Designing a minibinder for an Artemisia annua HTH OST-type protein

The target is an HTH OST-type domain-containing protein from Artemisia annua, and the sequence used may cover just one domain. The site is a largely helical surface bordered by loops.

Target sequence: MGHCSGPHHLEGTNFFISPPYVRTFKLLWSTRNMTNTNYVVYQGLQQVLGTYCFGLSVCRLPLLERSYLLEFRRPLDYKSLGVSNIEDLVVKMGNMVLWCEKRESKEKSVMSAIMVECRRKIFLKHEVKKLLNRHRGEIVFNSFEDLYEDEFQEKLDYDYYGLTNLKHLCEILKDILVVGVANPSGEKVIKGVNLRKRKRDEELE

Starting binder, 78 residues: NNLTKEERERAKLMAKFKKFFSYVVQAAFNSDLLKNPEFKAEAEQAGKEFIDYAKKILSQHGVPIGEALTFILAEMAQ

Predicted starting complex, target first:
Amino acid sequence: MGHCSGPHHLEGTNFFISPPYVRTFKLLWSTRNMTNTNYVVYQGLQQVLGTYCFGLSVCRLPLLERSYLLEFRRPLDYKSLGVSNIEDLVVKMGNMVLWCEKRESKEKSVMSAIMVECRRKIFLKHEVKKLLNRHRGEIVFNSFEDLYEDEFQEKLDYDYYGLTNLKHLCEILKDILVVGVANPSGEKVIKGVNLRKRKRDEELE
Amino acid sequence: NNLTKEERERAKLMAKFKKFFSYVVQAAFNSDLLKNPEFKAEAEQAGKEFIDYAKKILSQHGVPIGEALTFILAEMAQ
């Protein structure tokens, strides 16, 4: 049952960007080859798409043009952007968007890659904190995936998060965990760090 | 204004999200903005306002999906 449960409502078996794109999304974004017009428009489209993602929906491609107009009170000027229509513009945005299409209707929809990346990374951190807290802050490394599946009723899908394996997950989340060795067994474990409320909340106490 | 209480709350939540997300988008397109203390302070304040309101609304309605999404976006305010 894949990602049908919990906050992973952004399902699209054919729409997930490969791990390198998700991982390097911020680093791949460059304004070096953009005009000021493209830059402003791309930001505006991300804002519109992010609003749809926050509302747990996707933007149907034909509605994107209208949504932009309603949000910014300015029409898209395709000629100045070097494209002919909204679909060509979104294609030009490249990995800044994620596409999805329903098989029955062939209806194309798009999502903000910024929002999806942020959502997935922070959601993963939330899940891992919850799992570590449930196990008193320490989990045997080789048991982690089974415990994750038991807690969340779905397998840990590394590709969904732009990861390759559990080691990679631990590297990404080193602000909330460390890999170490359990006493007295000597077993490789994942230990939580800073698992309670955020440090700012603790300092305010 | 003919909106119901729920519609007004959703609209206010969305407005706070849009304000906060605008800072996230700006920083994604220009990471040098994160070095500007005024920009950073404004982004952090917008994030705090969004999270505080989201917590209030979610605690009243018990919407698990909305809560998870809200917390995901709140971590971006750090």

At the outset, binder helix 1 lies along target residues from Y39 to F54 and against I114 and M115, with further contacts from helices 3 and 4. Every structure and binding outcome here comes from computation, not experiment. Each variant is built on and compared with the reference, the best design so far. All mutations are in the binder.

Variant 1. What is the expected binding outcome of L to V at position 69? Result: Likely comparable to the reference, which is kept. This helix 4 residue touches target F54 as either leucine or valine, so a smaller hydrophobic side chain seems adequate here. The pose shifts, and binder F29 loses target W29.

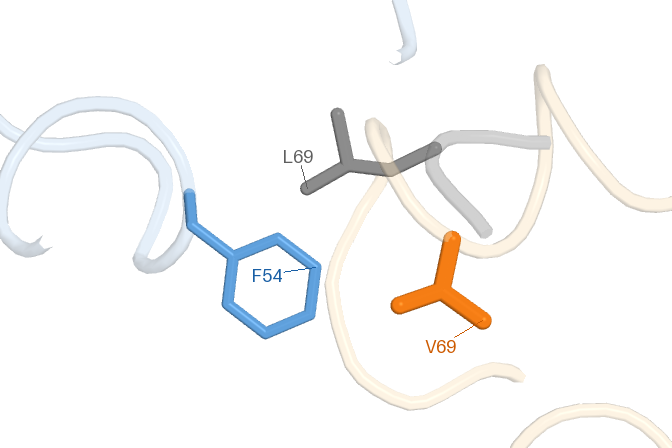
L to V at position 69 beside target F54, with the old side chain gray, the new one orange and target residues blue. In every panel, a dashed line is a polar contact in that particular model; the description keeps to bonds found in a majority of the models.

Variant 2. How would K to M at position 18 change the interaction with the target? Result: It is predicted to weaken it greatly, and the mutation is dropped. In helix 1, K18 rests against target T51 and forms a salt bridge with target E71. Methionine is similarly long but uncharged, and the variant has no reliable placement, suggesting that the charge pair helps anchor the binder.

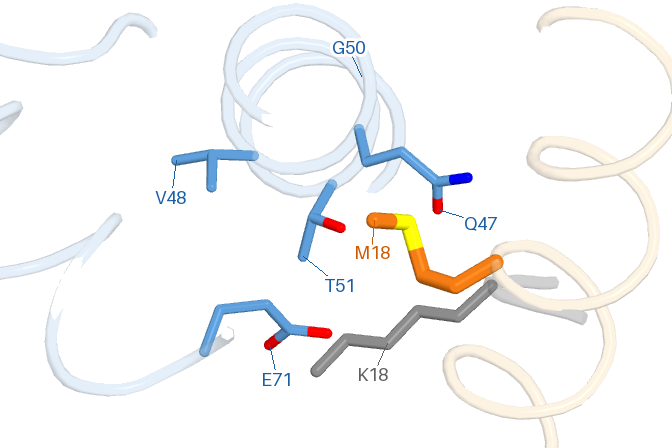
K to M at position 18, overlaid on the earlier pose near target Q47, T51 and E71.

Variant 3. Do F to A at position 17 and L to E at position 69 reduce the binder's hold? Result: Yes, the predicted hold falls sharply, and neither is kept. F17 in helix 1 covers target G50, F54 and M115, while L69 also meets F54. No trustworthy pose emerges. Removing a ring or bringing charge to this hydrophobic patch could each be responsible.

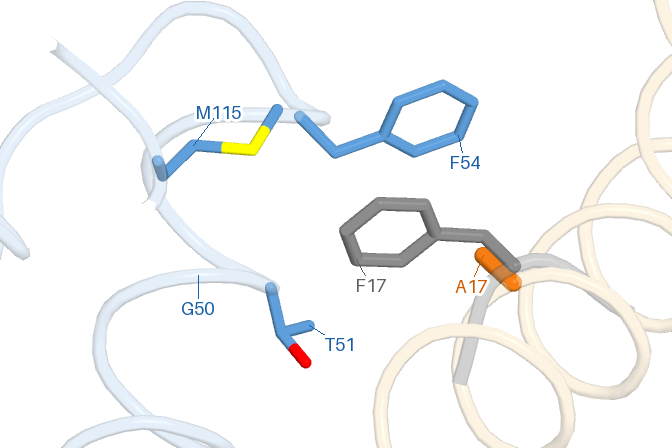
F to A at position 17, overlaid on the earlier pose with target G50, F54 and M115.

Variant 4. What binding outcome is expected from T to S at position 70 with E to R at position 75? Result: Likely similar to the reference, which stays. Both sit in helix 4, where position 70 has no lasting target contact in either form. R75 gives up the salt bridge E75 made with target R198, and binder L69 leaves target F54 as the pose moves. That bridge appears dispensable at this stage.

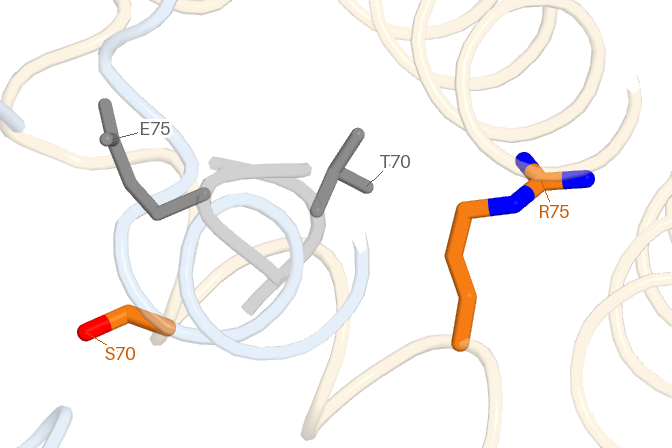
T to S at position 70 and E to R at position 75, with no target residue near enough to draw.

Variant 5. How would S to H at position 31 and F to E at position 71 affect the interaction? Result: They are predicted to strengthen it, and this becomes the reference. In helix 2, H31 reaches target L28, where serine had no stable contact. In helix 4, F71 only grazed target I122. Glutamate leans on I122, hydrogen-bonds to target H126 and forms a salt bridge with target R198, despite the like charge of target D201 nearby. Binder E75 also pairs with target K125, and binder M76 meets target M115. An acid plausibly suits this basic region, though either mutation could supply the gain.

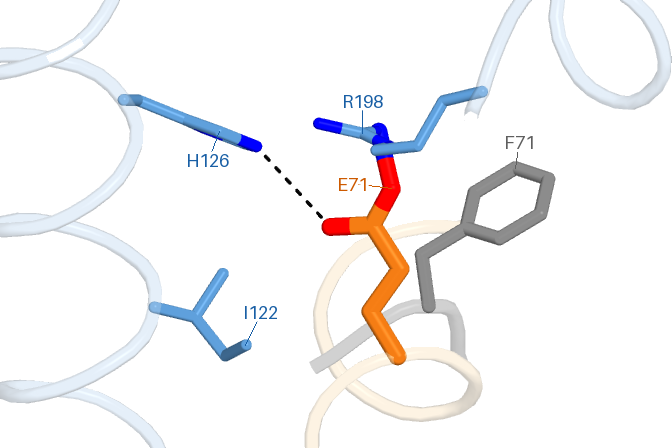
F to E at position 71 with target I122, H126 and R198.

Variant 6. Do N to G at position 1 and F to N at position 21 loosen the binder's grip? Result: Yes, the modelled grip is far weaker, so both are discarded. The variant cannot be placed with confidence. N1, in the terminal loop, has no persistent contact, whereas F21 in helix 1 sits against target Q47, G50, I114 and M115. Trading that ring for a small polar group is the likelier cause.

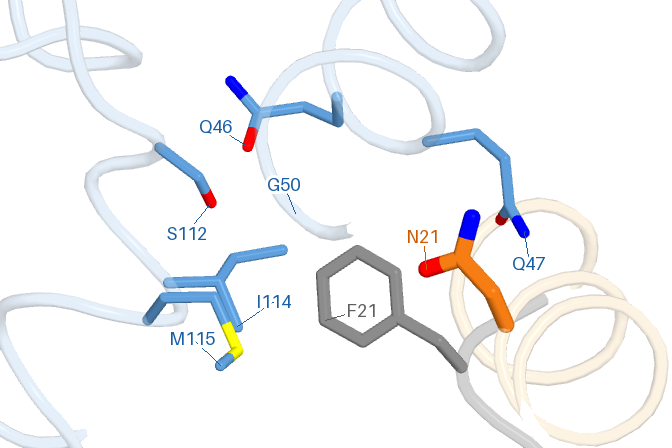
F to N at position 21, overlaid on the earlier pose with target Q47, G50, I114 and M115.

Variant 7. What is the expected outcome of F to I at position 29 with I to W at position 72? Result: Binding is likely impaired, and the reference stands. At the end of helix 1, F29 nestles among target W29, M34, Y39, Y42, Q43 and M96; isoleucine retains only W29, Y39 and Q43. In helix 4, I72 touches target C118, R119 and I122, but tryptophan meets F54 instead. The pose shifts, adding a contact between binder K18 and target Q47. Poorer filling at 29 or excess bulk at 72 may explain the decline.

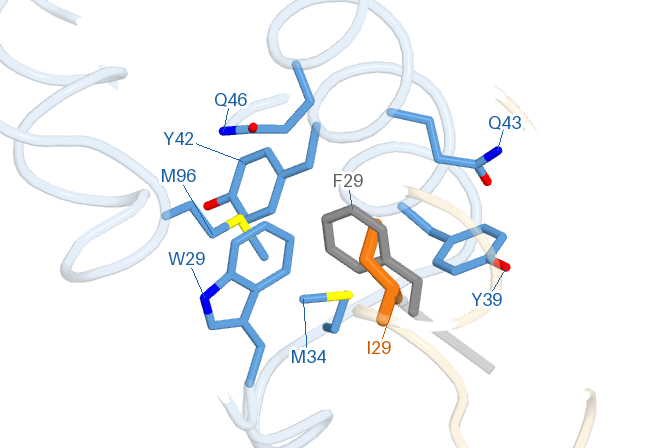
F to I at position 29 among target W29, M34, Y39, Y42 and M96.

Variant 8. How would E to D at position 71 change the interaction? Result: It likely wouldn't change it much, and glutamate stays. The shorter acid keeps the contact with target I122 and the salt bridge to target R198, but loses the hydrogen bond to target H126. The charge may matter more than the reach.

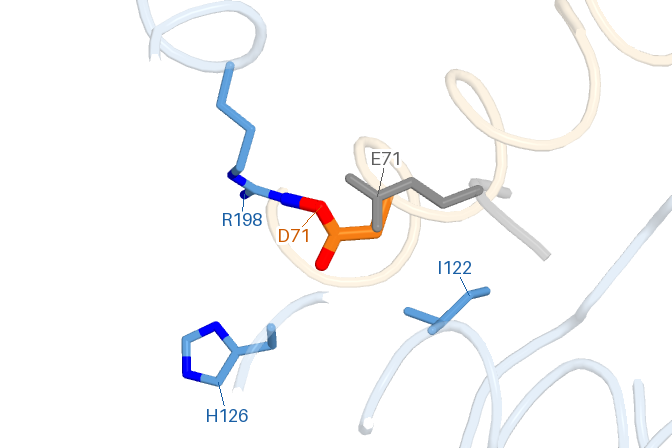
E to D at position 71 with target I122, H126 and R198.

Variant 9. Do Q to K at position 45 and G to A at position 62 reduce the binder's hold? Result: No, the predicted hold becomes much firmer, making this the reference. Neither position 45 in helix 3 nor position 62 in helix 4 consistently touches the target, before or after. The pose changes, however: binder P64, I65 and A68 gain target I122, L56 and C118 respectively, while binder E71 and I72 leave I122 and I72 also leaves target R119. Alanine favors helices more than glycine does and might steady helix 4, but the two mutations are not tested separately.

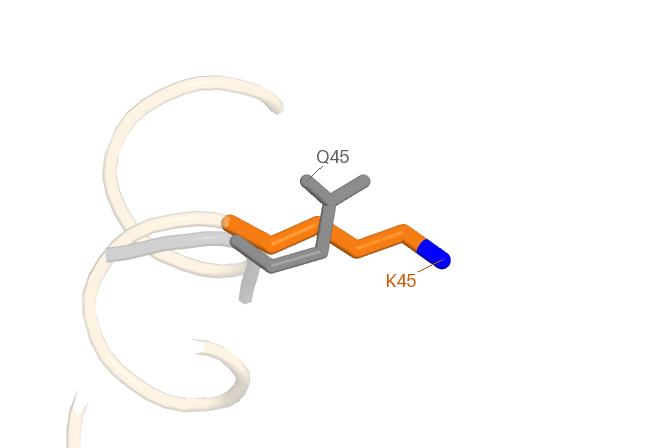
Q to K at position 45, with no target residue near enough to draw.

Variant 10. What is expected of binding with F to N at position 21 and I to V at position 65? Result: It is likely severely impaired, and neither is adopted. F21 still lies against target I114 and M115, and I65 in helix 4 touches target F54 and L56. No dependable pose is found. Both variants carrying N21 fare this way, which points to the lost ring, though valine may contribute.

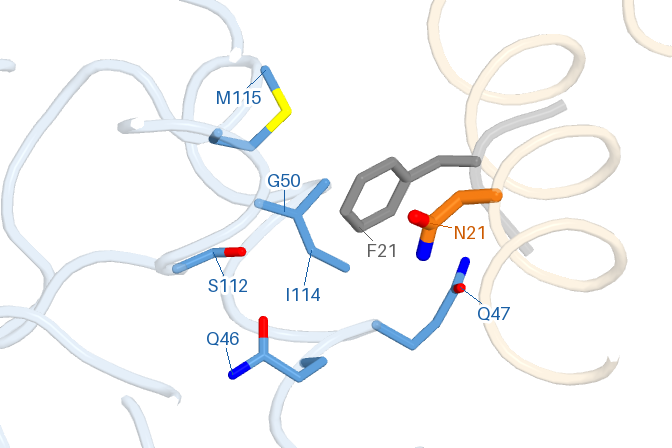
F to N at position 21, overlaid on the earlier pose near target G50, I114 and M115.

Variant 11. How would F to M at position 17 alter the interaction? Result: It would weaken it greatly in the model, so F17 stays. The ring contacts target G50, T51, F54 and M115, and with methionine the binder's placement becomes uncertain. Hydrophobicity alone seems insufficient; the patch probably needs a broad, rigid ring.

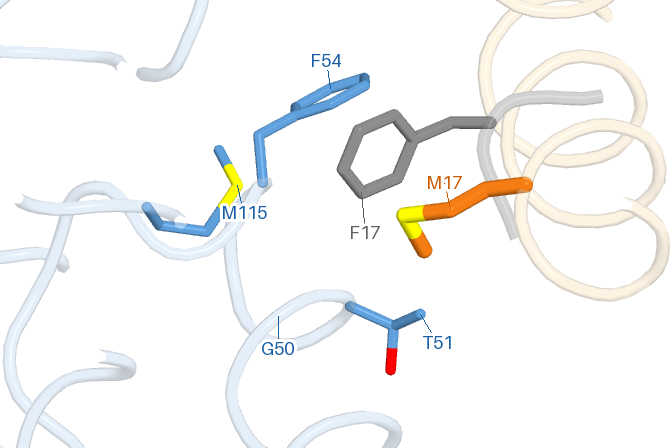
F to M at position 17, overlaid on the earlier pose with target G50, T51, F54 and M115.

Variant 12. Do L to Y at position 69 and I to N at position 72 lessen the binder's grip? Result: Yes, the computed grip is far weaker, and both are set aside. L69 now sits against target M115 and C118, and I72 against target E117, C118 and K121. In the shifted pose, Y69 only brushes target L56 and M115, N72 skims target I122, and binder I65 loses target F54 and L56. Added bulk, added polarity or both probably unseat helix 4.

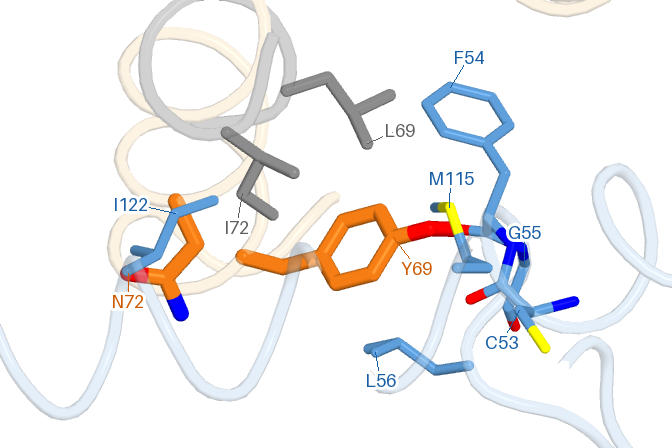
L to Y at position 69 and I to N at position 72 near target F54, L56, M115 and I122.

Variant 13. What binding outcome is expected from F to I at position 50? Result: Likely far poorer than the reference, which is retained. F50 reaches from helix 3 to target F54, while the isoleucine variant yields no convincing pose. The ring may be needed to meet F54, to support the binder's own fold, or both.

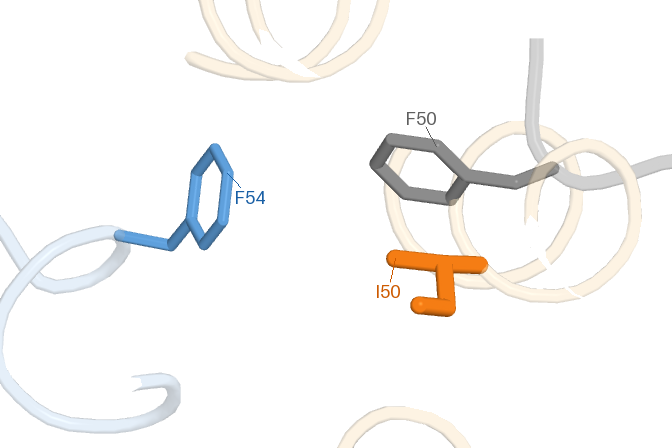
F to I at position 50 beside target F54.

Variant 14. How would H to D at position 61 change the interaction? Result: It is predicted to strengthen it, and the variant becomes the reference. In helix 4, H61 lightly touches target F54 and L56, and D61 only grazes L56. Binder A62 gains target F54 and binder E71 forms a salt bridge with target K121, although binder I65 loses L56. Aspartate's own contacts don't explain the gain, so the effect may be indirect.

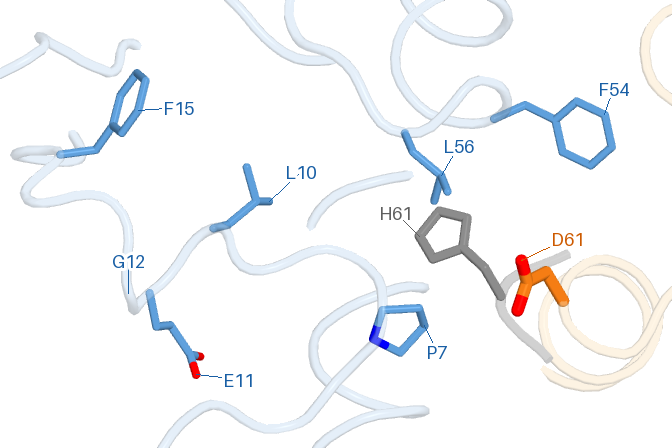
H to D at position 61 near target F54 and L56.

Variant 15. Does M to T at position 14 reduce the binder's hold? Result: No, the predicted hold is about the same, and M14 remains. Methionine in helix 1 rests against target T51 and F54, which the shorter threonine scarcely reaches. Close packing here appears optional.

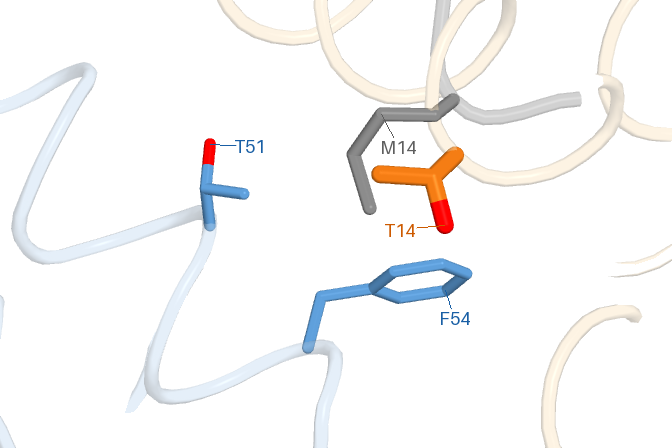
M to T at position 14 with target T51 and F54.

Variant 16. What is the expected outcome of K to V at position 18 with E to N at position 67? Result: Binding is likely impaired, and neither is kept. V18 preserves a backbone hydrogen bond to target Q47 but loses the salt bridge to target E71. In helix 4, N67 gives up the bridge to target R198 and only brushes target E205. The pose shifts, and binder E71 parts from target K125. Lost charge pairing is a plausible cause, consistent with variant 2, though the blame cannot be divided.

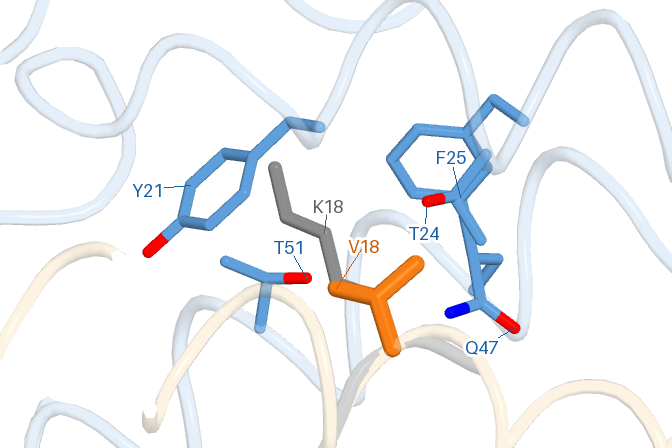
K to V at position 18 near target Q47 and T51.

The best design overall is variant 14, predicted to bind far better than the start, with a confidently modelled interface. It carries S to H at position 31, Q to K at position 45, H to D at position 61, G to A at position 62 and F to E at position 71.

Final sequence: NNLTKEERERAKLMAKFKKFFSYVVQAAFNHDLLKNPEFKAEAEKAGKEFIDYAKKILSQDAVPIGEALTEILAEMAQ

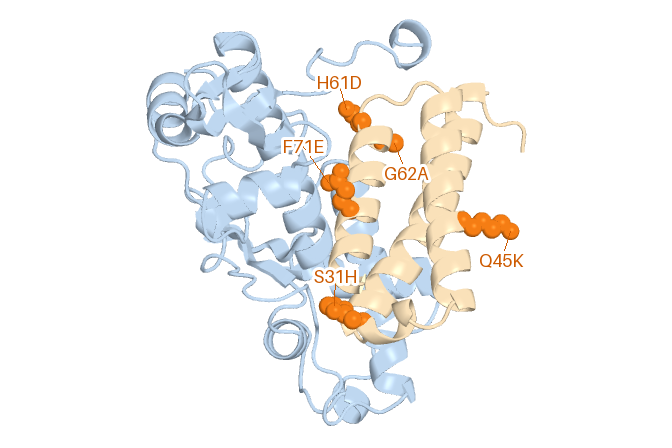
The final complex, with the target pale blue, the binder pale orange and side chains that differ from the start as orange spheres.

What does this target want from a binder? The predictions favor phenylalanine at binder positions 17 and 50, against target F54. Evidence from paired mutations also favors it at 21, beside target I114 and M115, and at 29, among target W29, Y39 and Y42. Around these rings, they favor lysine at 18 for target E71, medium aliphatic side chains at 69 and 72 near target C118, and acids at 67 and 71 facing target R198, K121 and K125. H31, K45, D61 and A62 accompany the predicted gains, but only D61 is tested alone, and position 14 tolerates a smaller residue. The modelled results argue against replacing the rings, neutralizing K18, or putting bulky or polar groups on the hydrophobic face of helix 4.